# Reading a minibinder interface on TraD

The target is the bacterial conjugal transfer protein TraD, or possibly one domain of it, and the binder is a helical miniprotein of 87 residues.

Target sequence: MMDKLEITSHQMRRARTRSLIQLGTLIEAAGLAETFGIVLGSDLQKDPLMKHPIAALFKGLLELDSMAKSGEIHMRSYAEQGLEAFGKLNRVKTQR

Starting design: DVKTIDDLLQLVDETLDEVLDEEEEDALDDLINDGDPMFAFRVIVIVSSIIFTEVIKNGRTKKSLKKAKKKMKKAIKDLQKAKKARQ

The predicted pose of the binder on its target:
Amino acid sequence: MMDKLEITSHQMRRARTRSLIQLGTLIEAAGLAETFGIVLGSDLQKDPLMKHPIAALFKGLLELDSMAKSGEIHMRSYAEQGLEAFGKLNRVKTQR
Amino acid sequence: DVKTIDDLLQLVDETLDEVLDEEEEDALDDLINDGDPMFAFRVIVIVSSIIFTEVIKNGRTKKSLKKAKKKMKKAIKDLQKAKKARQ
């Protein structure tokens, strides 16, 4: 009982981490890593090289946030377009 | 085969269950939640890339999961070293 609050907080952190990783896979699905020149993998020899590409991607996220706040995006329509676009990605090959 | 965003998110969640042990998940929580937001973003990008490129694109098989486990273990160790070196 006394550790229940700590366990719940730990579970919430774990769930948030998972959600962030899930969202991160959309960066890969959209091809943004390749577009921004983000070198991916477990080899940290390229660690300093990710600074500028990641910063550029972050700026793009800030601009998307600005567009959403300004009312330029109708969120329901944008979401429907995103769902349709996902189904057309090259990960989902039409042919071999 | 991944056709929808829901398919992707579910497959990633299932893949994370297979690829990470409890210690590694705790390490990721610490890497993402402690301190520098740009470092956290880098952690997220690297980890999600491993899952996507090794498992989602190649298919969720014993071989792809084993390879992803190896890459993930090394990536977490390297990121922990990189975090300490930034202090």

Every structure and binding outcome here is a computed prediction, and none has been measured.

The starting design meets TraD with three helices. Helix 1 lays I5, L8, L9, V12 and L16 against a surface that includes target I21, Q22, T25, L26 and F86. Helix 2 presents the acidic E25, D26, D29 and D30 to target R13, R14 and R18. Helix 3 runs across the target's helical surface, with binder S48 on target G24 and binder F52 against target E28, A29 and R91.

Each step makes substitutions in the parent sequence, meaning the best design so far, and is compared with it. Substitutions always refer to the binder.

## Step 1: V45M

V45M is predicted to improve binding. In helix 3, valine only grazes target I27, I38 and L40, whereas methionine settles against I27, E28 and L40. Its longer, flexible side chain probably fills space that valine cannot reach. Contacts also shift nearby: binder R42 gains a salt bridge to target D43, while binder F41 leaves target I27 and L61. M45 enters the parent sequence.

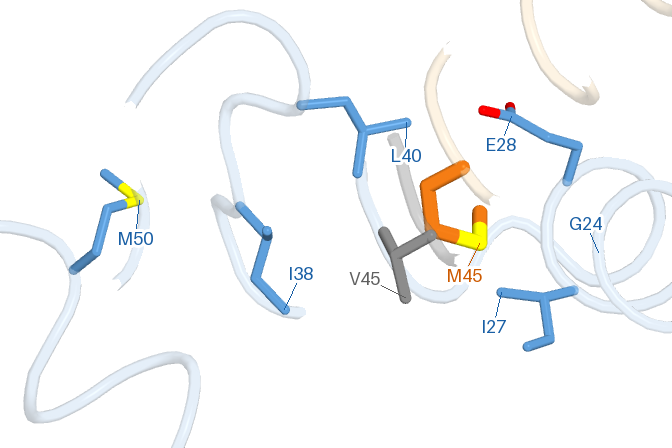
V45M near target I27, E28 and L40, with the old side chain in gray, the new one in orange and target residues in blue. Each close-up shows one of several predicted models, with close polar atoms joined by dashes; the text follows the consensus of the predictions, so the two can differ.

## Step 2: L9A, L16M, R42E

With L9A, L16M and R42E, predicted binding is essentially unchanged. In helix 1, A9 still touches target Q22 but loses the backbone hydrogen bond, and M16 covers target R18 and I21 as leucine does. E42 gives up the salt bridge to target D43 and rests on target L44. Tolerance of this charge reversal suggests that the bridge is dispensable. The parent sequence stays.

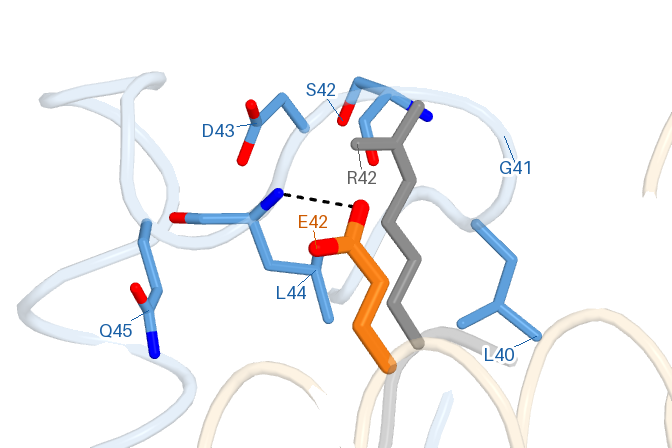
R42E beside target D43, L44 and Q45.

## Step 3: L16E, E25D, R86K

The design carrying L16E, E25D and R86K is expected to be a weaker binder and is dropped. E16 puts a charge against the hydrophobic target I21. The shorter D25 keeps a salt bridge to target R18 but loses the one to R14. In helix 4, K86 fails to reproduce arginine's salt bridge to target D43 and hydrogen bond to Q45. Any of these could account for the loss.

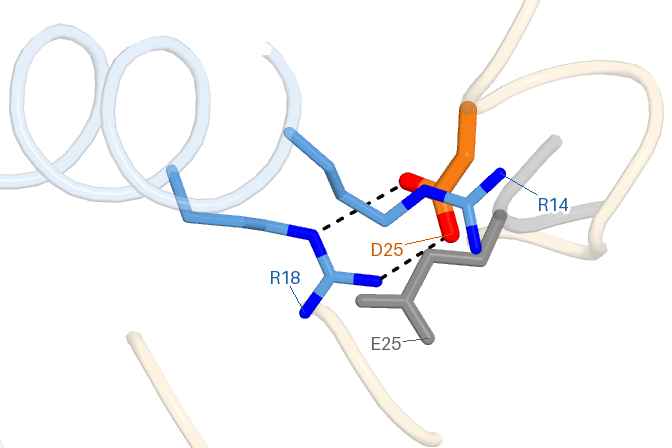
E25D with target R14 and R18.

## Step 4: K3M, S48T, F52L

Together, K3M, S48T and F52L come out behind in the prediction. Position 3 lies at the fringe of the interface with either side chain. T48 loses serine's hydrogen bond to the backbone of target I21, and its extra methyl may crowd the close approach to target G24. L52 reaches target T25 and E28, but misses A29, R91 and V92, which phenylalanine covers. Their separate effects are unknown, and none is kept.

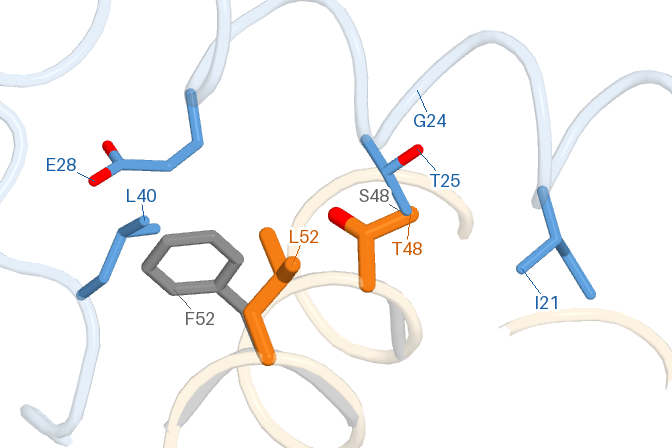
F52L and S48T near target I21, G24, T25 and E28, with the old binder laid onto the new pose.

## Step 5: D13E, D17S, D29N

D13E, D17S and D29N leave the prediction about level. E13 retains the salt bridge to target R18, while S17 replaces its own with a hydrogen bond. N29 keeps a hydrogen bond to target T17 but loses its contacts with R13 and R14. The binder apparently has acidic groups to spare around these arginines. The parent sequence is retained.

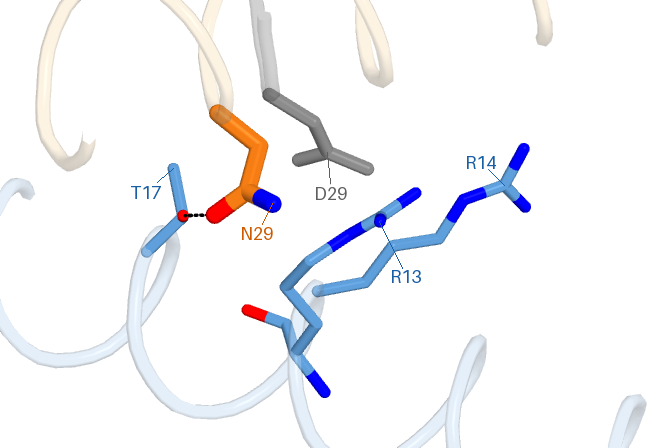
D29N among target R13, R14 and T17.

## Step 6: L28M

L28M makes no appreciable difference to predicted binding and is not adopted. In helix 2, leucine merely brushes target I21, while methionine lies against both T17 and I21. However, binder I32 leaves target T17, and binder D29 loses its salt bridge to target R14. The new packing may simply be offset by these losses.

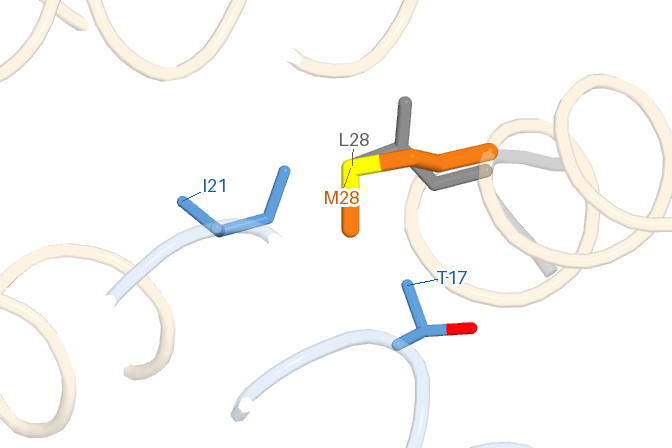
L28M next to target T17 and I21.

## Step 7: M38S

M38S is predicted to bind about as well as the parent sequence, which stays. Methionine in helix 3 leans on target L44 and Q45, whereas the small serine makes no lasting contact. The salt bridge between binder R42 and target D43 also disappears. Neither interaction seems to contribute much.

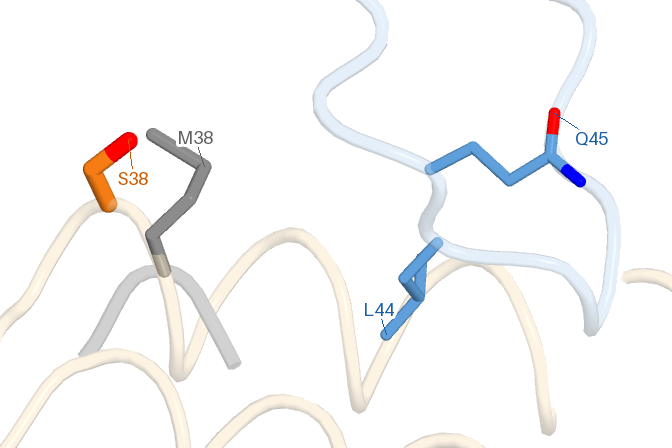
M38S near target L44 and Q45.

## Step 8: M38H, R42T, I44M

The combination of M38H, R42T and I44M also comes out even in the prediction. H38 has no persistent partner, T42 trades the salt bridge to target D43 for packing on target L44, and M44 meets target L20 as isoleucine does. Positions 38 and 42 again look permissive. None of these substitutions is carried forward.

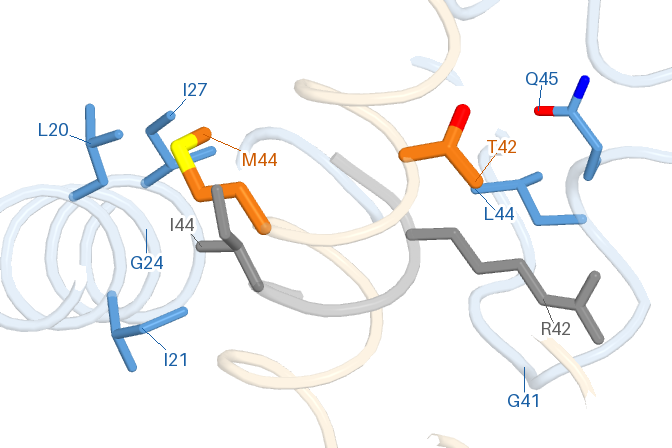
R42T and I44M, with target residues including L20, I21 and L44.

## Step 9: L9F, E25Q, R42Q

L9F, E25Q and R42Q yield a better predicted binder. The larger F9 spans target Q22 and L26, although it loses the backbone hydrogen bond to Q22. Q25 stays against target R14 and hydrogen-bonds to R18 in place of glutamate's salt bridges. Q42 leaves target D43 for L44 and I54. Broader packing plausibly outweighs the lost charge pairs, but no single substitution can take the credit. All three join the parent sequence.

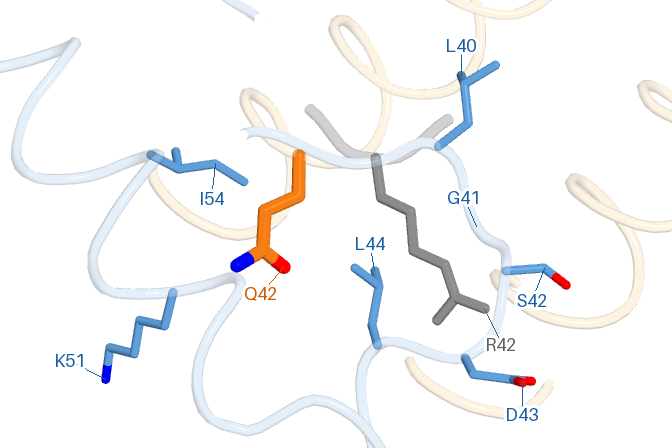
R42Q with target D43, L44 and I54.

## Step 10: D26L, F52L, K81Y

Predicted binding holds steady with D26L, F52L and K81Y, so the parent sequence stands. Binder L26 rests on target H10, giving up aspartate's hydrogen bond to it and salt bridge to R14. Position 81 makes no steady contact either way. L52 now reaches target T25, E28, A29 and R91. Leucine can evidently serve here, which cautions against blaming it alone for step 4.

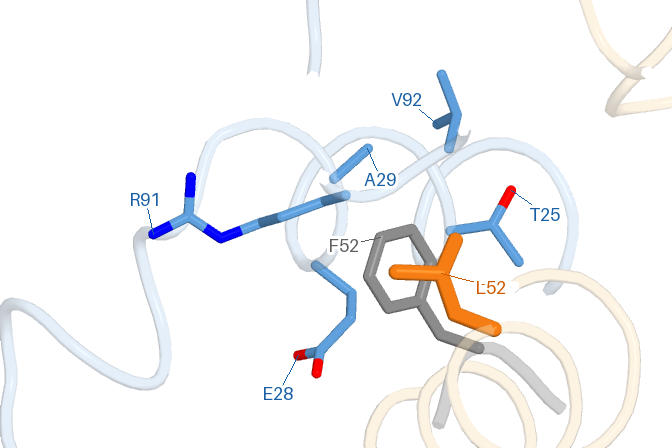
F52L near target T25, E28, A29, R91 and V92.

## Step 11: S48A, F52H, I56L

S48A, F52H and I56L come out neither ahead nor behind in the prediction and are set aside. A48 fits against target G24 and T25 without serine's hydrogen bond, hinting that small size matters more than the hydroxyl. H52 touches only target E28, and L56 loses contact with target V92. The contacts do not explain why so much lost packing costs so little.

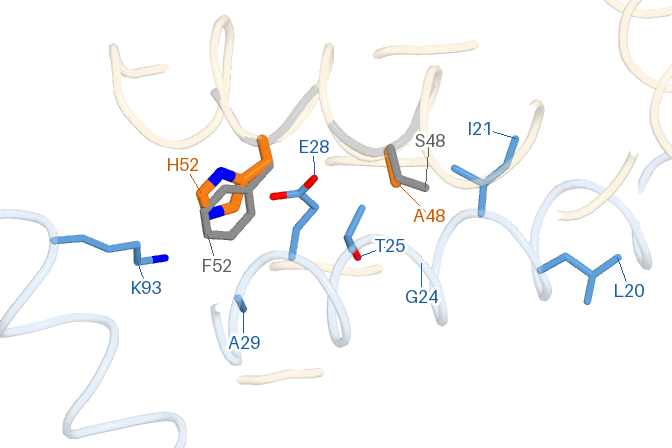
S48A and F52H near target G24, T25, E28 and A29.

## Step 12: L8M

On its own, L8M is expected to bind much like the parent sequence and is not taken up. In helix 1, methionine meets the same target residues as leucine: T25, L26 and F86. This largely hydrophobic patch appears to accept either shape.

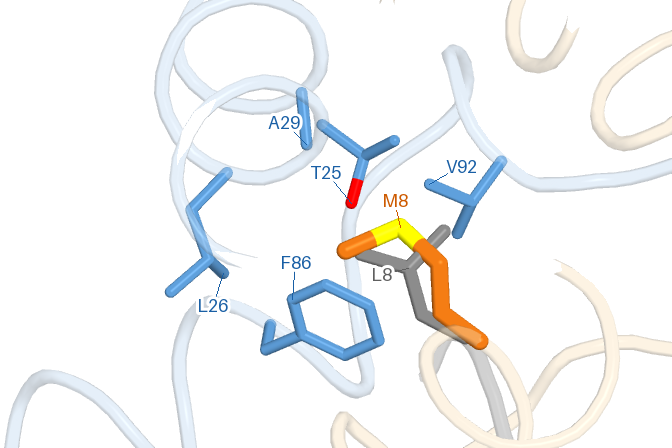
L8M against target T25, L26 and F86.

## Step 13: L8M, F9L, N33Q

Combining L8M with F9L and N33Q leaves predicted binding where it is. M8 keeps the same partners, while L9 loses target L26 and regains the backbone hydrogen bond to Q22. The longer Q33 reaches target R13 and R16, hydrogen-bonding to T17 and the backbone of R13. Gains and losses may cancel, or each may be small. The parent sequence remains.

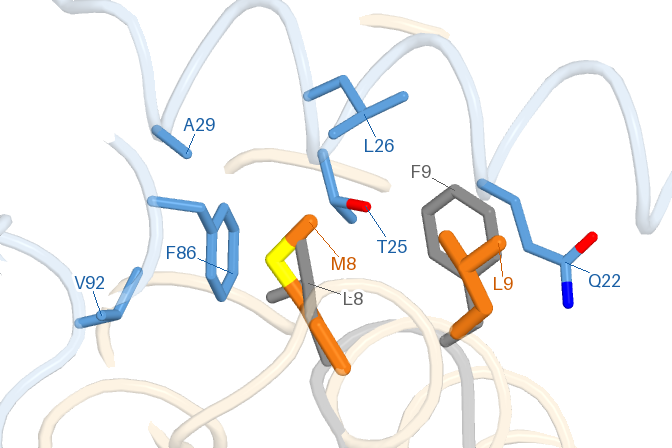
L8M and F9L beside target Q22, T25, L26 and F86.

## Step 14: L8M, D13E, S49D

The variant with L8M, D13E and S49D is predicted to bind more tightly and becomes the parent sequence. M8 now reaches target A29 as well. E13 only skims target R18 and Q22, losing aspartate's salt bridge and hydrogen bond. D49 lies against target L40 and E28, replacing a hydrogen bond to E28 with a normally unfavorable meeting of like charges. The contacts offer no clear explanation. Since L8M alone is neutral, the gain presumably involves the other substitutions or the combination.

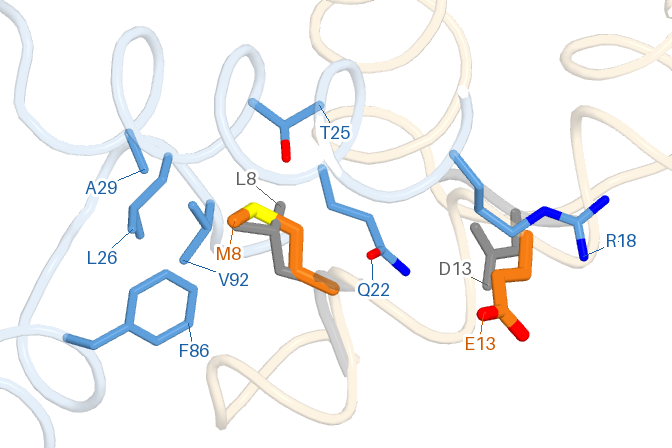
L8M and D13E with target R18, Q22, L26, A29 and F86.

## Step 15: E13N

E13N neither improves nor impairs predicted binding. Asparagine forms a hydrogen bond to target Q22, which glutamate hardly touches, and binder V12 regains target I21. The negative charge at position 13 therefore seems unnecessary in this setting. The parent sequence keeps E13.

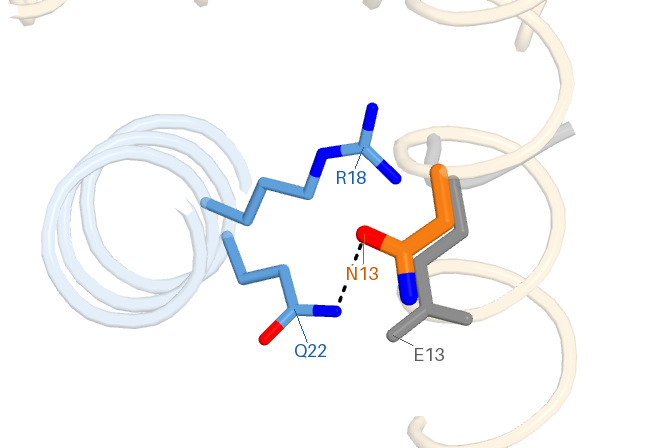
E13N near target R18 and Q22.

## Step 16: L79N

L79N is an equally good predicted binder and is not carried forward. Neither side chain at this helix 4 position makes steady contact with TraD. A few contacts shift elsewhere, including a new salt bridge from binder D34 to target R13, without changing the outcome.

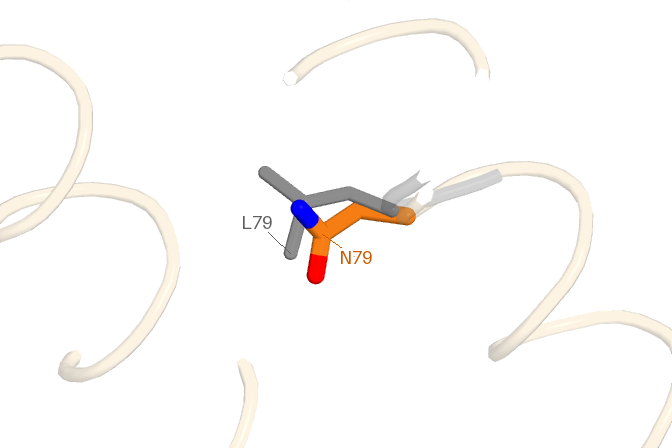
L79N, with no target residue close enough to be drawn.

## The best design

The best design comes from step 14 and carries L8M, L9F, D13E, E25Q, R42Q, V45M and S49D. It is expected to be a far stronger binder than the starting design, and its interface is predicted with confidence.

Final design: DVKTIDDMFQLVEETLDEVLDEEEQDALDDLINDGDPMFAFQVIMIVSDIIFTEVIKNGRTKKSLKKAKKKMKKAIKDLQKAKKARQ

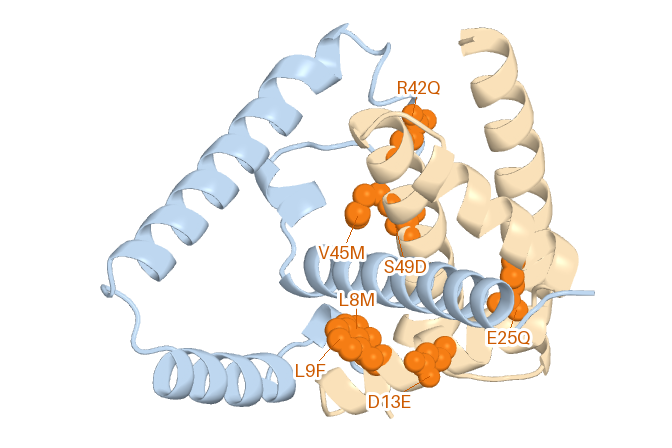
The whole final complex, with the target in pale blue, the binder in pale orange and side chains that differ from the start as orange spheres.

## What TraD wants from a binder

The predictions favor hydrophobic coverage of the target surface from L20 to A29, extending to F86 and V92. Binder positions 5, 8, 9, 12 and 16 supply it from helix 1, and 44, 45, 47, 52 and 56 from helix 3. The clearest preference is for methionine over valine at 45, reaching target I27 and L40. Position 8 accepts leucine or methionine. The best design has phenylalanine at 9 and 52, although smaller residues are tolerated in some combinations. Facing target G24, position 48 accepts the small serine or alanine.

Around target R13, R14 and R18, the favored design presents acidic and polar groups, including binder D17, E22, Q25, D26, D29 and D30, though several salt bridges appear expendable. Binder positions 13, 38 and 42 are permissive. D49 belongs to the best combination, but its closeness to target E28 makes it a poor basis for a general rule.

The predictions argue against the two sets of substitutions that fall behind. Their plausible liabilities include a charge at binder position 16, a shortened acid at 25, a branched side chain at 48, and loss of binder R86's hold on target D43 and Q45. None is tested alone, so each remains a caution.